The target was an NAD-binding protein from Bacteroidota.

Target sequence: MKYLIIGLGNFGKTLAEELIDKGHEVIGVDNNEHIVDNIKDRISLAYILDATERSSLKALPLDEIDCAIVAIGQSMDSSLRTVAALKELSVKRIYARALDETHQSILGAMNIEKIFIPECYAARIFAEKFSSDIKRR

Starting binder sequence: QRSPAELGRALREALEEVVEELERSRDEDEEESEERAFRRFVDLFARLVSPGEDPAERERYRAELERHRGGFRAVFEARLVEVRQRRRQ

The two are predicted to dock like this:
Amino acid sequence: MKYLIIGLGNFGKTLAEELIDKGHEVIGVDNNEHIVDNIKDRISLAYILDATERSSLKALPLDEIDCAIVAIGQSMDSSLRTVAALKELSVKRIYARALDETHQSILGAMNIEKIFIPECYAARIFAEKFSSDIKRR
Amino acid sequence: QRSPAELGRALREALEEVVEELERSRDEDEEESEERAFRRFVDLFARLVSPGEDPAERERYRAELERHRGGFRAVFEARLVEVRQRRRQ
């Protein structure tokens, strides 16, 4: 499959690398030049652009991707603007990271494919692992 | 308390209500009408995220939402564009 990942911080970068390792194609986007330079040789294509601007997103081959993943982790404002821009450009499958439950609720008003909070997912996995280790004693 | 999914659905319904009402009544100053509709959306959202009757709590949510006005405006405008596109087809 072909993924667009917007925001290449720790979560977005790791997700991009894991998807590449599973044989998928990844287009990565971040407005930070150093972040893009650090990952560009590890993924299919990498772009430096401001995803909150609809005109910048038009430069991407949006009709060729299977889904877009908004992995912006530091600004709820940037996240909302990016999701809105993708919706206006008729991207069909949008997944979005939320910073907290309030951000998750707001994204829910936009009727996108899935909203997730990575820290909550990780905590649930760790809780199961810790509980399992205790039971084995 | 309401799950984030339940709250998201309620917020989507509120957004739909505001946008549909705007489109029914847009025979006046379009910019002023859009601003009124956006303010109504923010007010409805603040009420949904603070379901209690405590005015101070509701105002705190409203103030937090205003700190992210640009993103909220983008949410409102994306839905407005979508509705307008459907009506032209």

All structures and binding effects described here were computed, and none has been tested by experiment.

## Round 1: Phe72Leu

With Phe72Leu in the binder, predicted binding improved greatly over the starting design. Position 72, on the binder's third helix, rested against target Ile106 both before and after the edit. Since the partner stayed the same, the benefit probably came from shape, with leucine fitting this hydrophobic spot more easily than a rigid aromatic ring. The variant became the current lead.

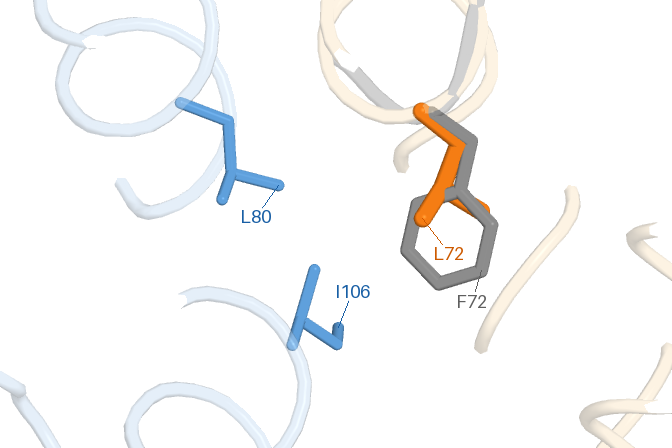
Binder edit Phe72Leu, with the old side chain in gray, the new one in orange, and target Leu80 and Ile106 in blue. In every panel, a dashed line is a polar contact in that particular model; the text follows the consensus of the predictions, so the two can differ.

## Round 2: Ala78Met

Ala78Met was computed to be roughly neutral for binding. On helix 3, alanine had touched target Ala84, and the longer methionine also reached target Lys87 and Met110. Meanwhile binder Leu11 shifted from target Ser105 to Ala109. There was evidently room for a larger side chain, but the extra reach brought no clear benefit, and alanine stayed.

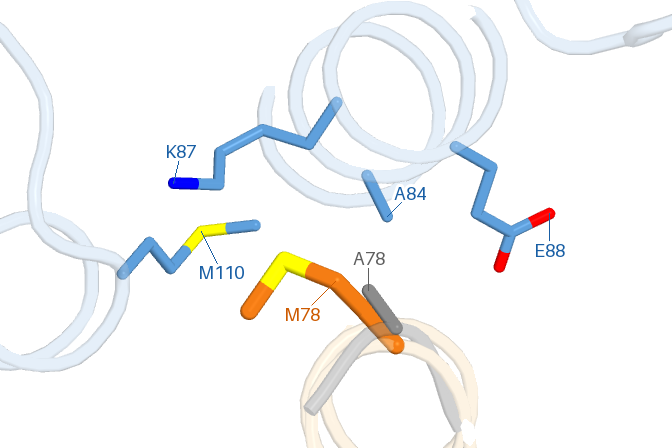
Binder edit Ala78Met beside target Ala84, Lys87, Glu88 and Met110.

## Round 3: Pro4Tyr + Gly8Asp

When Pro4Tyr + Gly8Asp was introduced, the predicted complex was far weaker than the current lead's, and the binder could not be placed reliably. On helix 1, Pro4 had lain against target Glu101 and Gln104, while Gly8 had grazed target Ser105, Gly108 and Ala109. Burying a carboxylate against that uncharged patch may have been costly, though the bulky tyrosine could also have been responsible. Neither edit was kept.

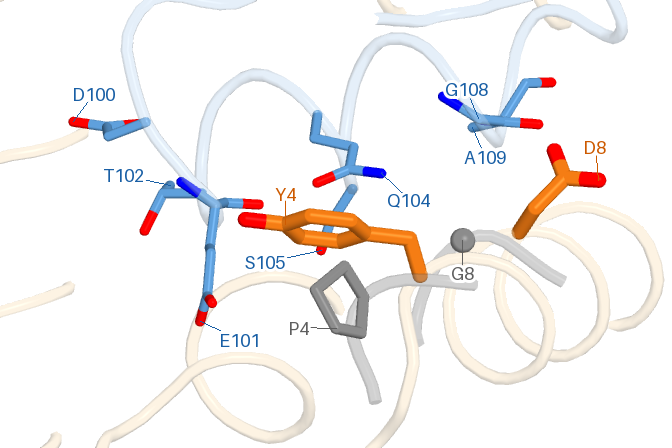
Pro4Tyr + Gly8Asp laid onto the earlier design's pose, near target residues including Glu101, Gln104, Ser105, Gly108 and Ala109.

## Round 4: Arg12Met + Leu72Ile

The Arg12Met + Leu72Ile variant was predicted to bind far less tightly than the current lead. Arg12, on helix 1, had hydrogen-bonded to the backbone of target Gly108 and leaned on Ala109 and Asn111. Methionine lacked that donor, and isoleucine put a branch close to the backbone where Leu72 had met target Ile106. Either could have hurt, but there was no trustworthy bound model to inspect. Both were dropped.

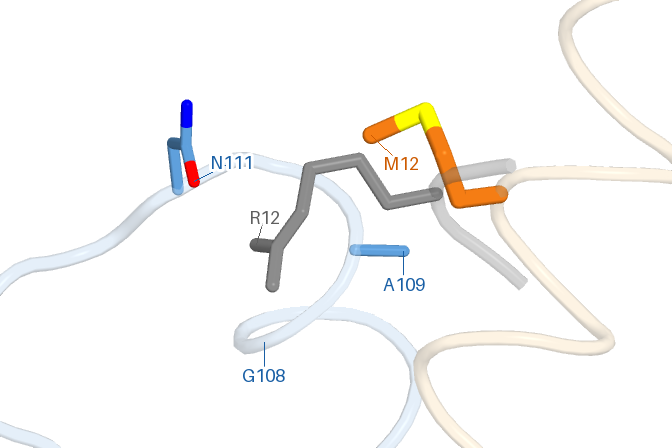
Binder edit Arg12Met with target Gly108, Ala109 and Asn111.

## Round 5: Leu15Lys + Leu65Met

Carrying Leu15Lys + Leu65Met, the binder was expected to fall far short of the current lead, and its position on the target became uncertain. Leu15 on helix 1 had only brushed target Ala109, and Leu65 on helix 3 had no regular partner, so lost contacts explained little. Perhaps the charged lysine disturbed packing between the binder's own helices. The pair was discarded.

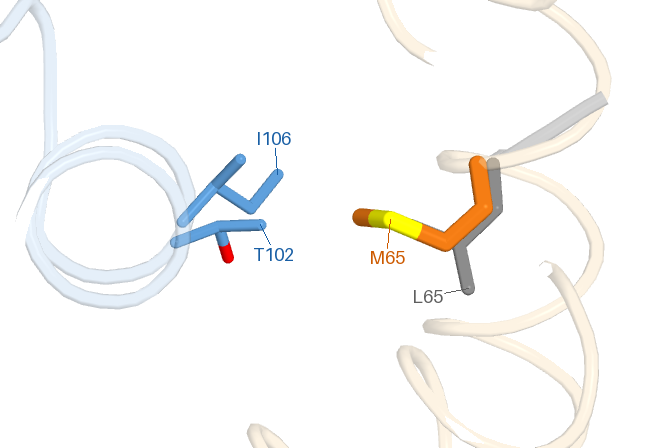
Binder edit Leu65Met near target Thr102 and Ile106.

## Round 6: Phe45Trp + His68Arg + Gly70Tyr + Gly71Trp

With Phe45Trp + His68Arg + Gly70Tyr + Gly71Trp, predicted binding weakened sharply. Position 45 on helix 2 lost target Ile106, and position 68 on helix 3 lost target Met76. Further along that helix, Tyr70 only skimmed target Asp77 and Arg81, whereas Trp71 pressed against target Met76, Leu80 and Ile106.

Binder Pro4 also let go of target Gln104, Leu7 and Leu11 left target Ser105, and binder Glu77 approached the like-charged target Glu88. A plausible reading is that tryptophan, in a space sized for glycine, wedged the binder out of position. None of the edits was retained.

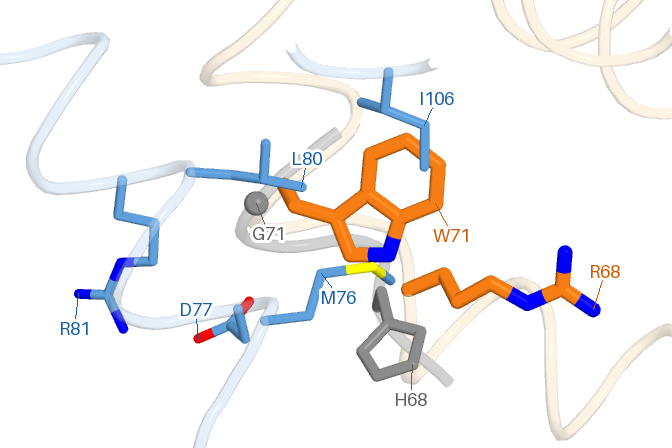
Binder edits Gly71Trp + His68Arg among target Met76, Asp77, Leu80, Arg81 and Ile106.

## Round 7: Pro4Asp + Leu65Arg

Pro4Asp + Leu65Arg was a large loss for modelled binding. Asp4 kept proline's contacts with target Glu101 and Gln104, but set a negative charge next to that glutamate. Arg65, like the leucine before it, found no consistent partner, and binder Val75 lost target Leu80. Charge repulsion was a likely contributor, although replacing a hydrophobic residue at 65 may also have mattered. The current lead stood.

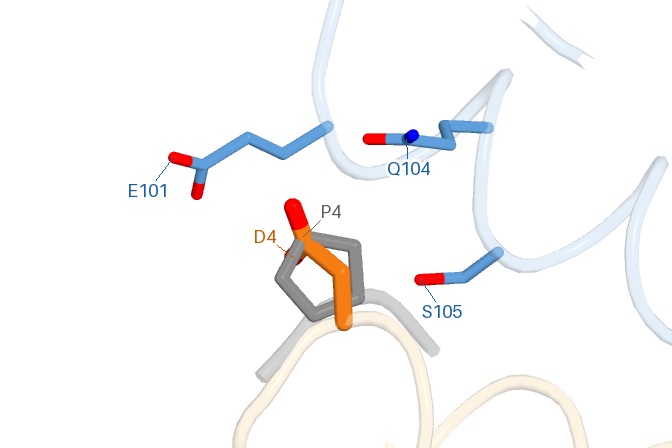
Binder edit Pro4Asp beside target Glu101, Gln104 and Ser105.

## Round 8: Gly70Trp + Val75Tyr

When Gly70Trp + Val75Tyr went in, the computed complex was much weaker, with no dependable binding orientation. Val75 on helix 3 had sat against target Leu80 and Met110, in the hydrophobic middle of the site, while Gly70 had just reached target Arg81. Large aromatic rings probably could not fit where the helices approached so closely, and both edits were set aside.

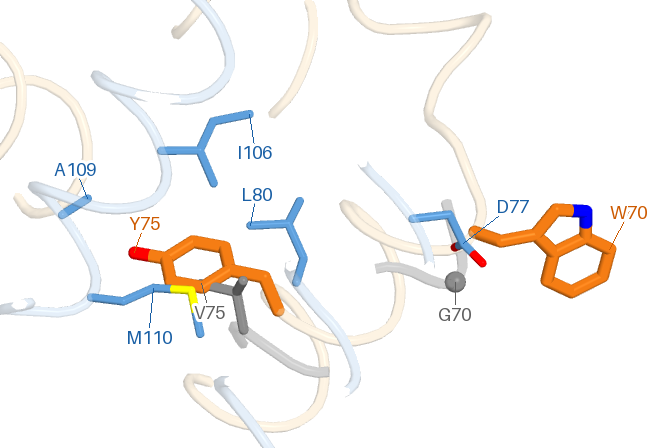
Binder edits Val75Tyr + Gly70Trp with target Asp77, Leu80, Ile106, Ala109 and Met110.

## Round 9: Leu11Ile + Phe45Pro + Val75Ile + Glu82Val

The Leu11Ile + Phe45Pro + Val75Ile + Glu82Val variant was predicted to bind less tightly than the current lead. Position 11 on helix 1 moved from target Ser105 to Ile106 and Ala109. Pro45 gave up target Ile106, Ile75 held target Met110 but not Leu80, and Val82 on helix 3 could not replace glutamate's salt bridge to target Lys87.

Elsewhere, binder Ala78 lost target Ala84, and binder Glu64 gained a hydrogen bond to target Thr102 while nearing the acidic Asp100. Proline may also have distorted helix 2, but no single edit could be blamed. The set was not kept.

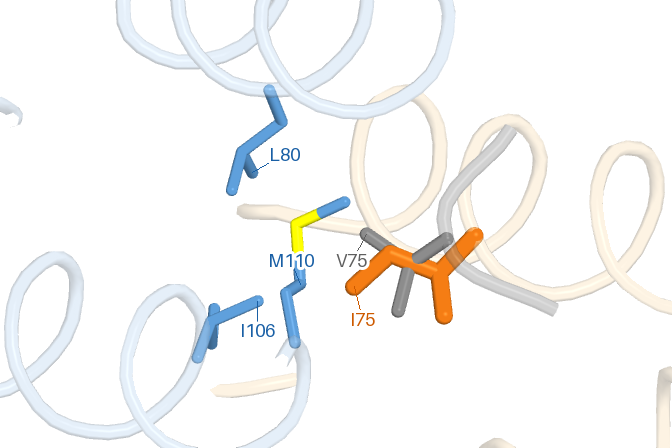
Binder edit Val75Ile with target Leu80, Ile106 and Met110.

## Round 10: Ala74Gln + Glu77Ile

With Ala74Gln + Glu77Ile included, the binder was expected to underperform the current lead badly, and no convincing complex emerged. On helix 3, Ala74 had nestled against target Arg81, while Glu77 lay at the fringe near target Glu88. Removing an acid there looked harmless electrostatically, so crowding by glutamine or an exposed isoleucine seemed a likelier cause. Both edits were abandoned.

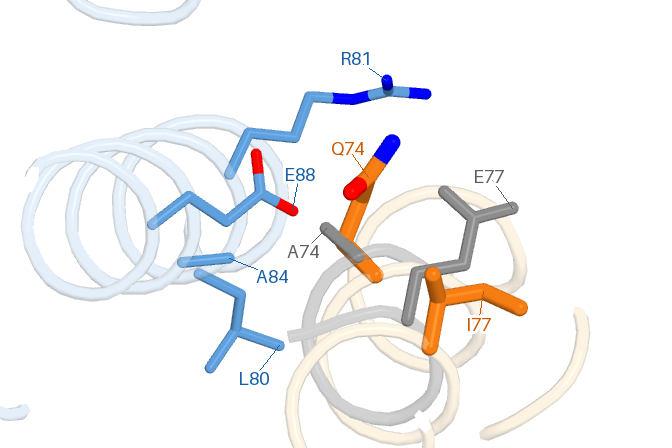
Binder edits Ala74Gln + Glu77Ile near target Leu80, Arg81, Ala84 and Glu88.

## Round 11: Leu7Ile + Arg12Ile + Leu65Glu + Gly71Tyr

Introducing Leu7Ile + Arg12Ile + Leu65Glu + Gly71Tyr weakened predicted binding severely and left the binder's placement unresolved. The edits reshaped the side chain at 7 that had met target Ser105, removed the donor at 12 to target Gly108, and put a charge at 65. They also added a ring where Gly71 had lightly touched target Asp77, Leu80 and Arg81. The result echoed rounds 4, 6 and 7 without isolating a cause, and nothing was carried forward.

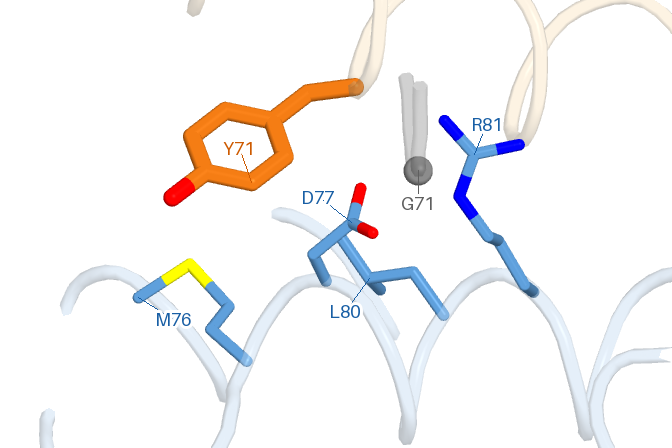
Binder edit Gly71Tyr with target Met76, Asp77, Leu80 and Arg81.

## Round 12: Leu65Phe + Gly70Ser

Leu65Phe + Gly70Ser was a gain for predicted binding. The direct contacts hardly explained it: Phe65 had no persistent target partner, and Ser70 merely grazed target Asp77 as well as Arg81. Binder Leu11 did move from target Ser105 onto the more hydrophobic Ile106 and Ala109. Phenylalanine may have improved internal packing, or serine may have steadied helix 3 by replacing a flexible glycine. Both edits entered the current lead.

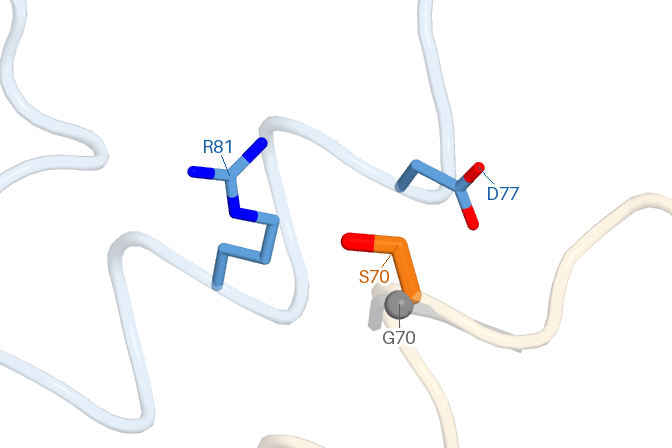
Binder edit Gly70Ser beside target Asp77 and Arg81.

## Round 13: Leu11Val + Arg79Val

When Leu11Val + Arg79Val was introduced, the modelled complex was about as tight as before. The shorter Val11 kept target Ala109 but lost Ile106, and position 79 on helix 3 made no lasting contact either way. Binder Val75 picked up target Ile106, and binder Arg12 gained a hydrogen bond to the backbone of target Ala109, which may have compensated. The current lead was unchanged.

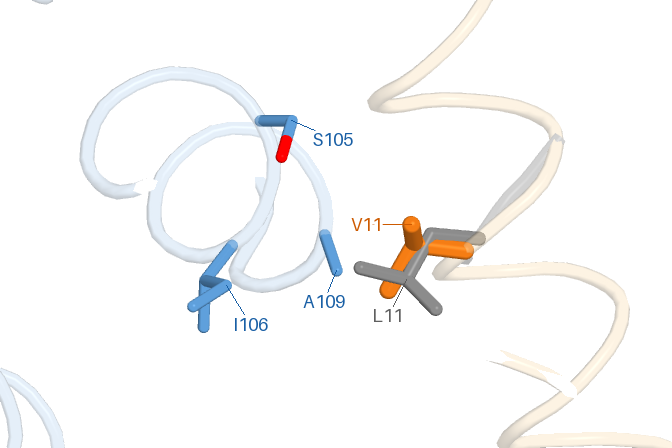
Binder edit Leu11Val with target Ser105, Ile106 and Ala109.

## Round 14: Gly8Ile + Arg12Lys + Glu64Lys + Ala78Val

The Gly8Ile + Arg12Lys + Glu64Lys + Ala78Val variant was predicted to bind more tightly than the current lead. Ile8 covered target Gly108, whose lack of a side chain left room for a hydrophobic group. Lys12 stayed against target Ala109 and hydrogen-bonded to Asn111 instead of the Gly108 backbone. On helix 3, Lys64 formed a salt bridge with target Asp100 where glutamate had had no stable partner, and Val78 reached beyond target Ala84 to Lys87 and Glu88.

Binder Phe65 now met target Thr102 and Ile106, Leu11 traded target Ile106 for Ser105, and Pro4 left target Glu101 and Gln104. The credit belonged to the group, and all four edits were carried forward.

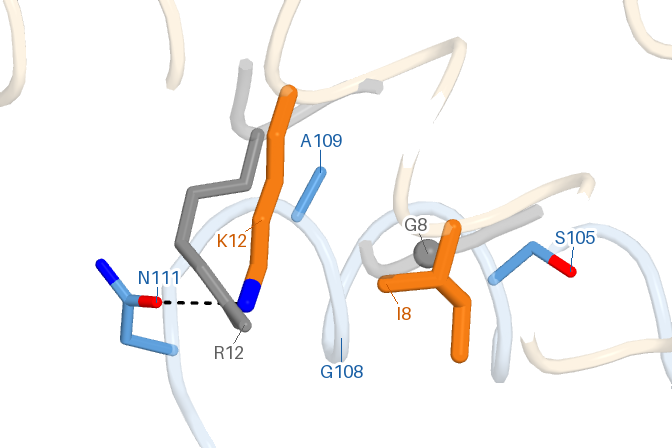
Binder edits Arg12Lys + Gly8Ile with target Ser105, Gly108, Ala109 and Asn111.

## Round 15: Leu11Ile + His68Asn

With Leu11Ile + His68Asn included, the binder was expected to outbind the current lead. Ile11 spanned target Ser105 and Ala109. Asn68 preserved histidine's contact with target Met76 and added Asp77, hydrogen-bonding to its backbone, a job well suited to a short amide.

The hydrophobic centre rearranged too. Binder Phe41 on helix 2 took up target Ile106 as Phe65 and Leu72 released it, Leu72 settled on target Leu80, and Phe45 reached target Thr102. The new hydrogen bond was an attractive explanation, though neither edit was tried alone. Both were kept.

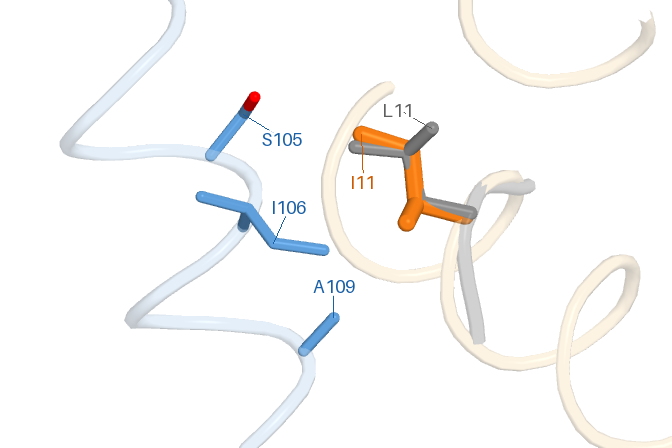
Binder edit Leu11Ile with target Ser105, Ile106 and Ala109.

## Round 16: Glu82Gln

With Glu82Gln, predicted binding stayed about the same. Glu82, late in helix 3, had paired with target Lys87 in an earlier lead, but here neither it nor glutamine engaged the target consistently. The charge therefore seemed dispensable, and the edit was not adopted.

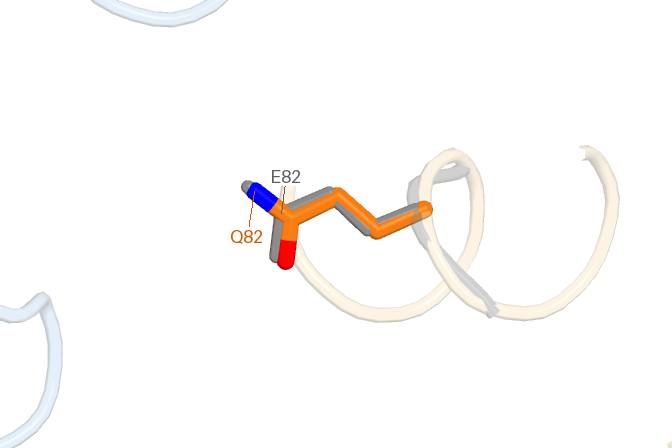
Binder edit Glu82Gln, with no target residue close enough to draw.

## Round 17: Ile11Val + Glu82Gln

Ile11Val + Glu82Gln was essentially neutral for computed binding. Val11 held target Ala109 and exchanged Ser105 for Ile106, Gln82 remained uninvolved, and binder Ala74 lost target Arg81. As in round 13, position 11 appeared to tolerate a smaller aliphatic side chain. The current lead kept its isoleucine and glutamate.

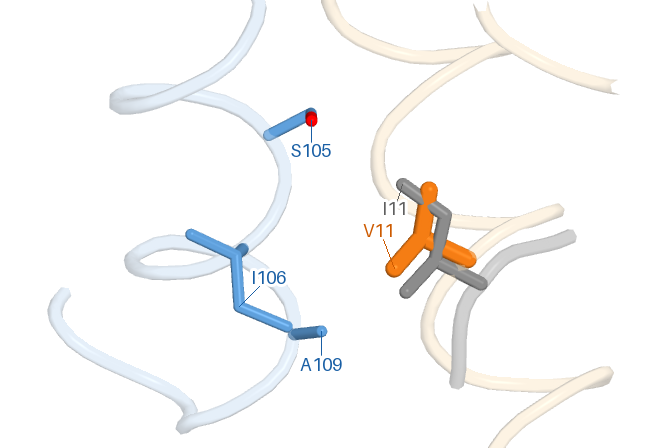
Binder edit Ile11Val with target Ser105, Ile106 and Ala109.

## Round 18: Glu53Arg + Glu77Arg

When Glu53Arg + Glu77Arg was introduced, the predicted strength of the complex was much the same. Neither binder position 53, in a loop, nor 77, on helix 3, held on to the target before or after. Reversing charges with no partner apparently achieved little, and the edits were left out.

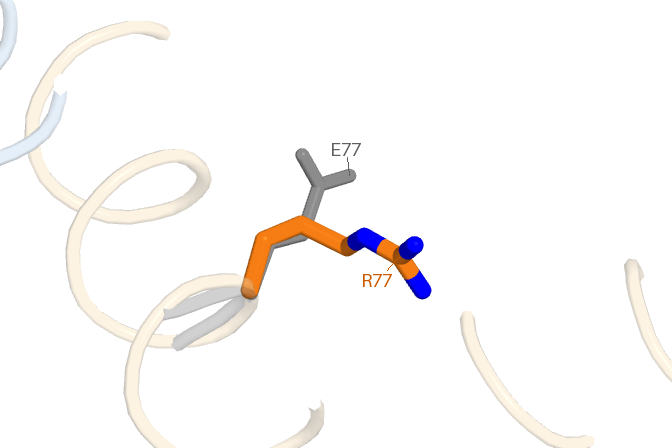
Binder edit Glu77Arg, with no target residue near enough to show.

## What this target wants from a binder

The best design overall came from round 15. It carried Gly8Ile + Leu11Ile + Arg12Lys + Glu64Lys + Leu65Phe + His68Asn + Gly70Ser + Phe72Leu + Ala78Val and was predicted to bind far better than the start, through a confidently modelled interface.

Final binder sequence: QRSPAELIRAIKEALEEVVEELERSRDEDEEESEERAFRRFVDLFARLVSPGEDPAERERYRAKFERNRSGLRAVFEVRLVEVRQRRRQ

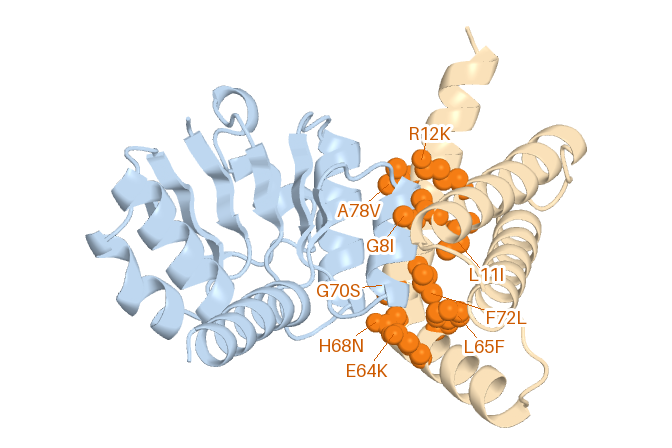
The whole final complex, with the target in pale blue, the binder in pale orange, and side chains that differ from the start as orange spheres.

The predictions favored a closely fitted hydrophobic centre over target Leu80, Ile106 and Met110, supplied by binder Phe41, Phe45, Leu72 and Val75. Leucine at 72 was the only gain traced to a single edit, so the other preferences are less certain. Along helix 1, aliphatic residues at 7, 8 and 11 suited the shallow surface of target Ser105, Gly108 and Ala109. On helix 3, Phe65 covered target Thr102, and Val78 met target Ala84 and Glu88.

Around that centre, the models favored polar side chains with definite partners: a basic hydrogen-bond donor at 12 for target Asn111 or Gly108, lysine at 64 for target Asp100, and asparagine at 68 for the backbone of target Asp77. Binder positions 70, 71 and 74 fared best when small, with the Ser70 and Gly71 backbones hydrogen-bonding to target Asp77 and Ala74 lying against target Arg81.

The predictions disfavored combinations that put bulky aromatics at binder 70, 71 or 75, acids at 4 or 8, charges at 15 or 65, or a nonpolar residue at 12, as well as those that replaced Phe45. Charge changes at 53, 77, 79 and 82 made little predicted difference when those positions had no target partner.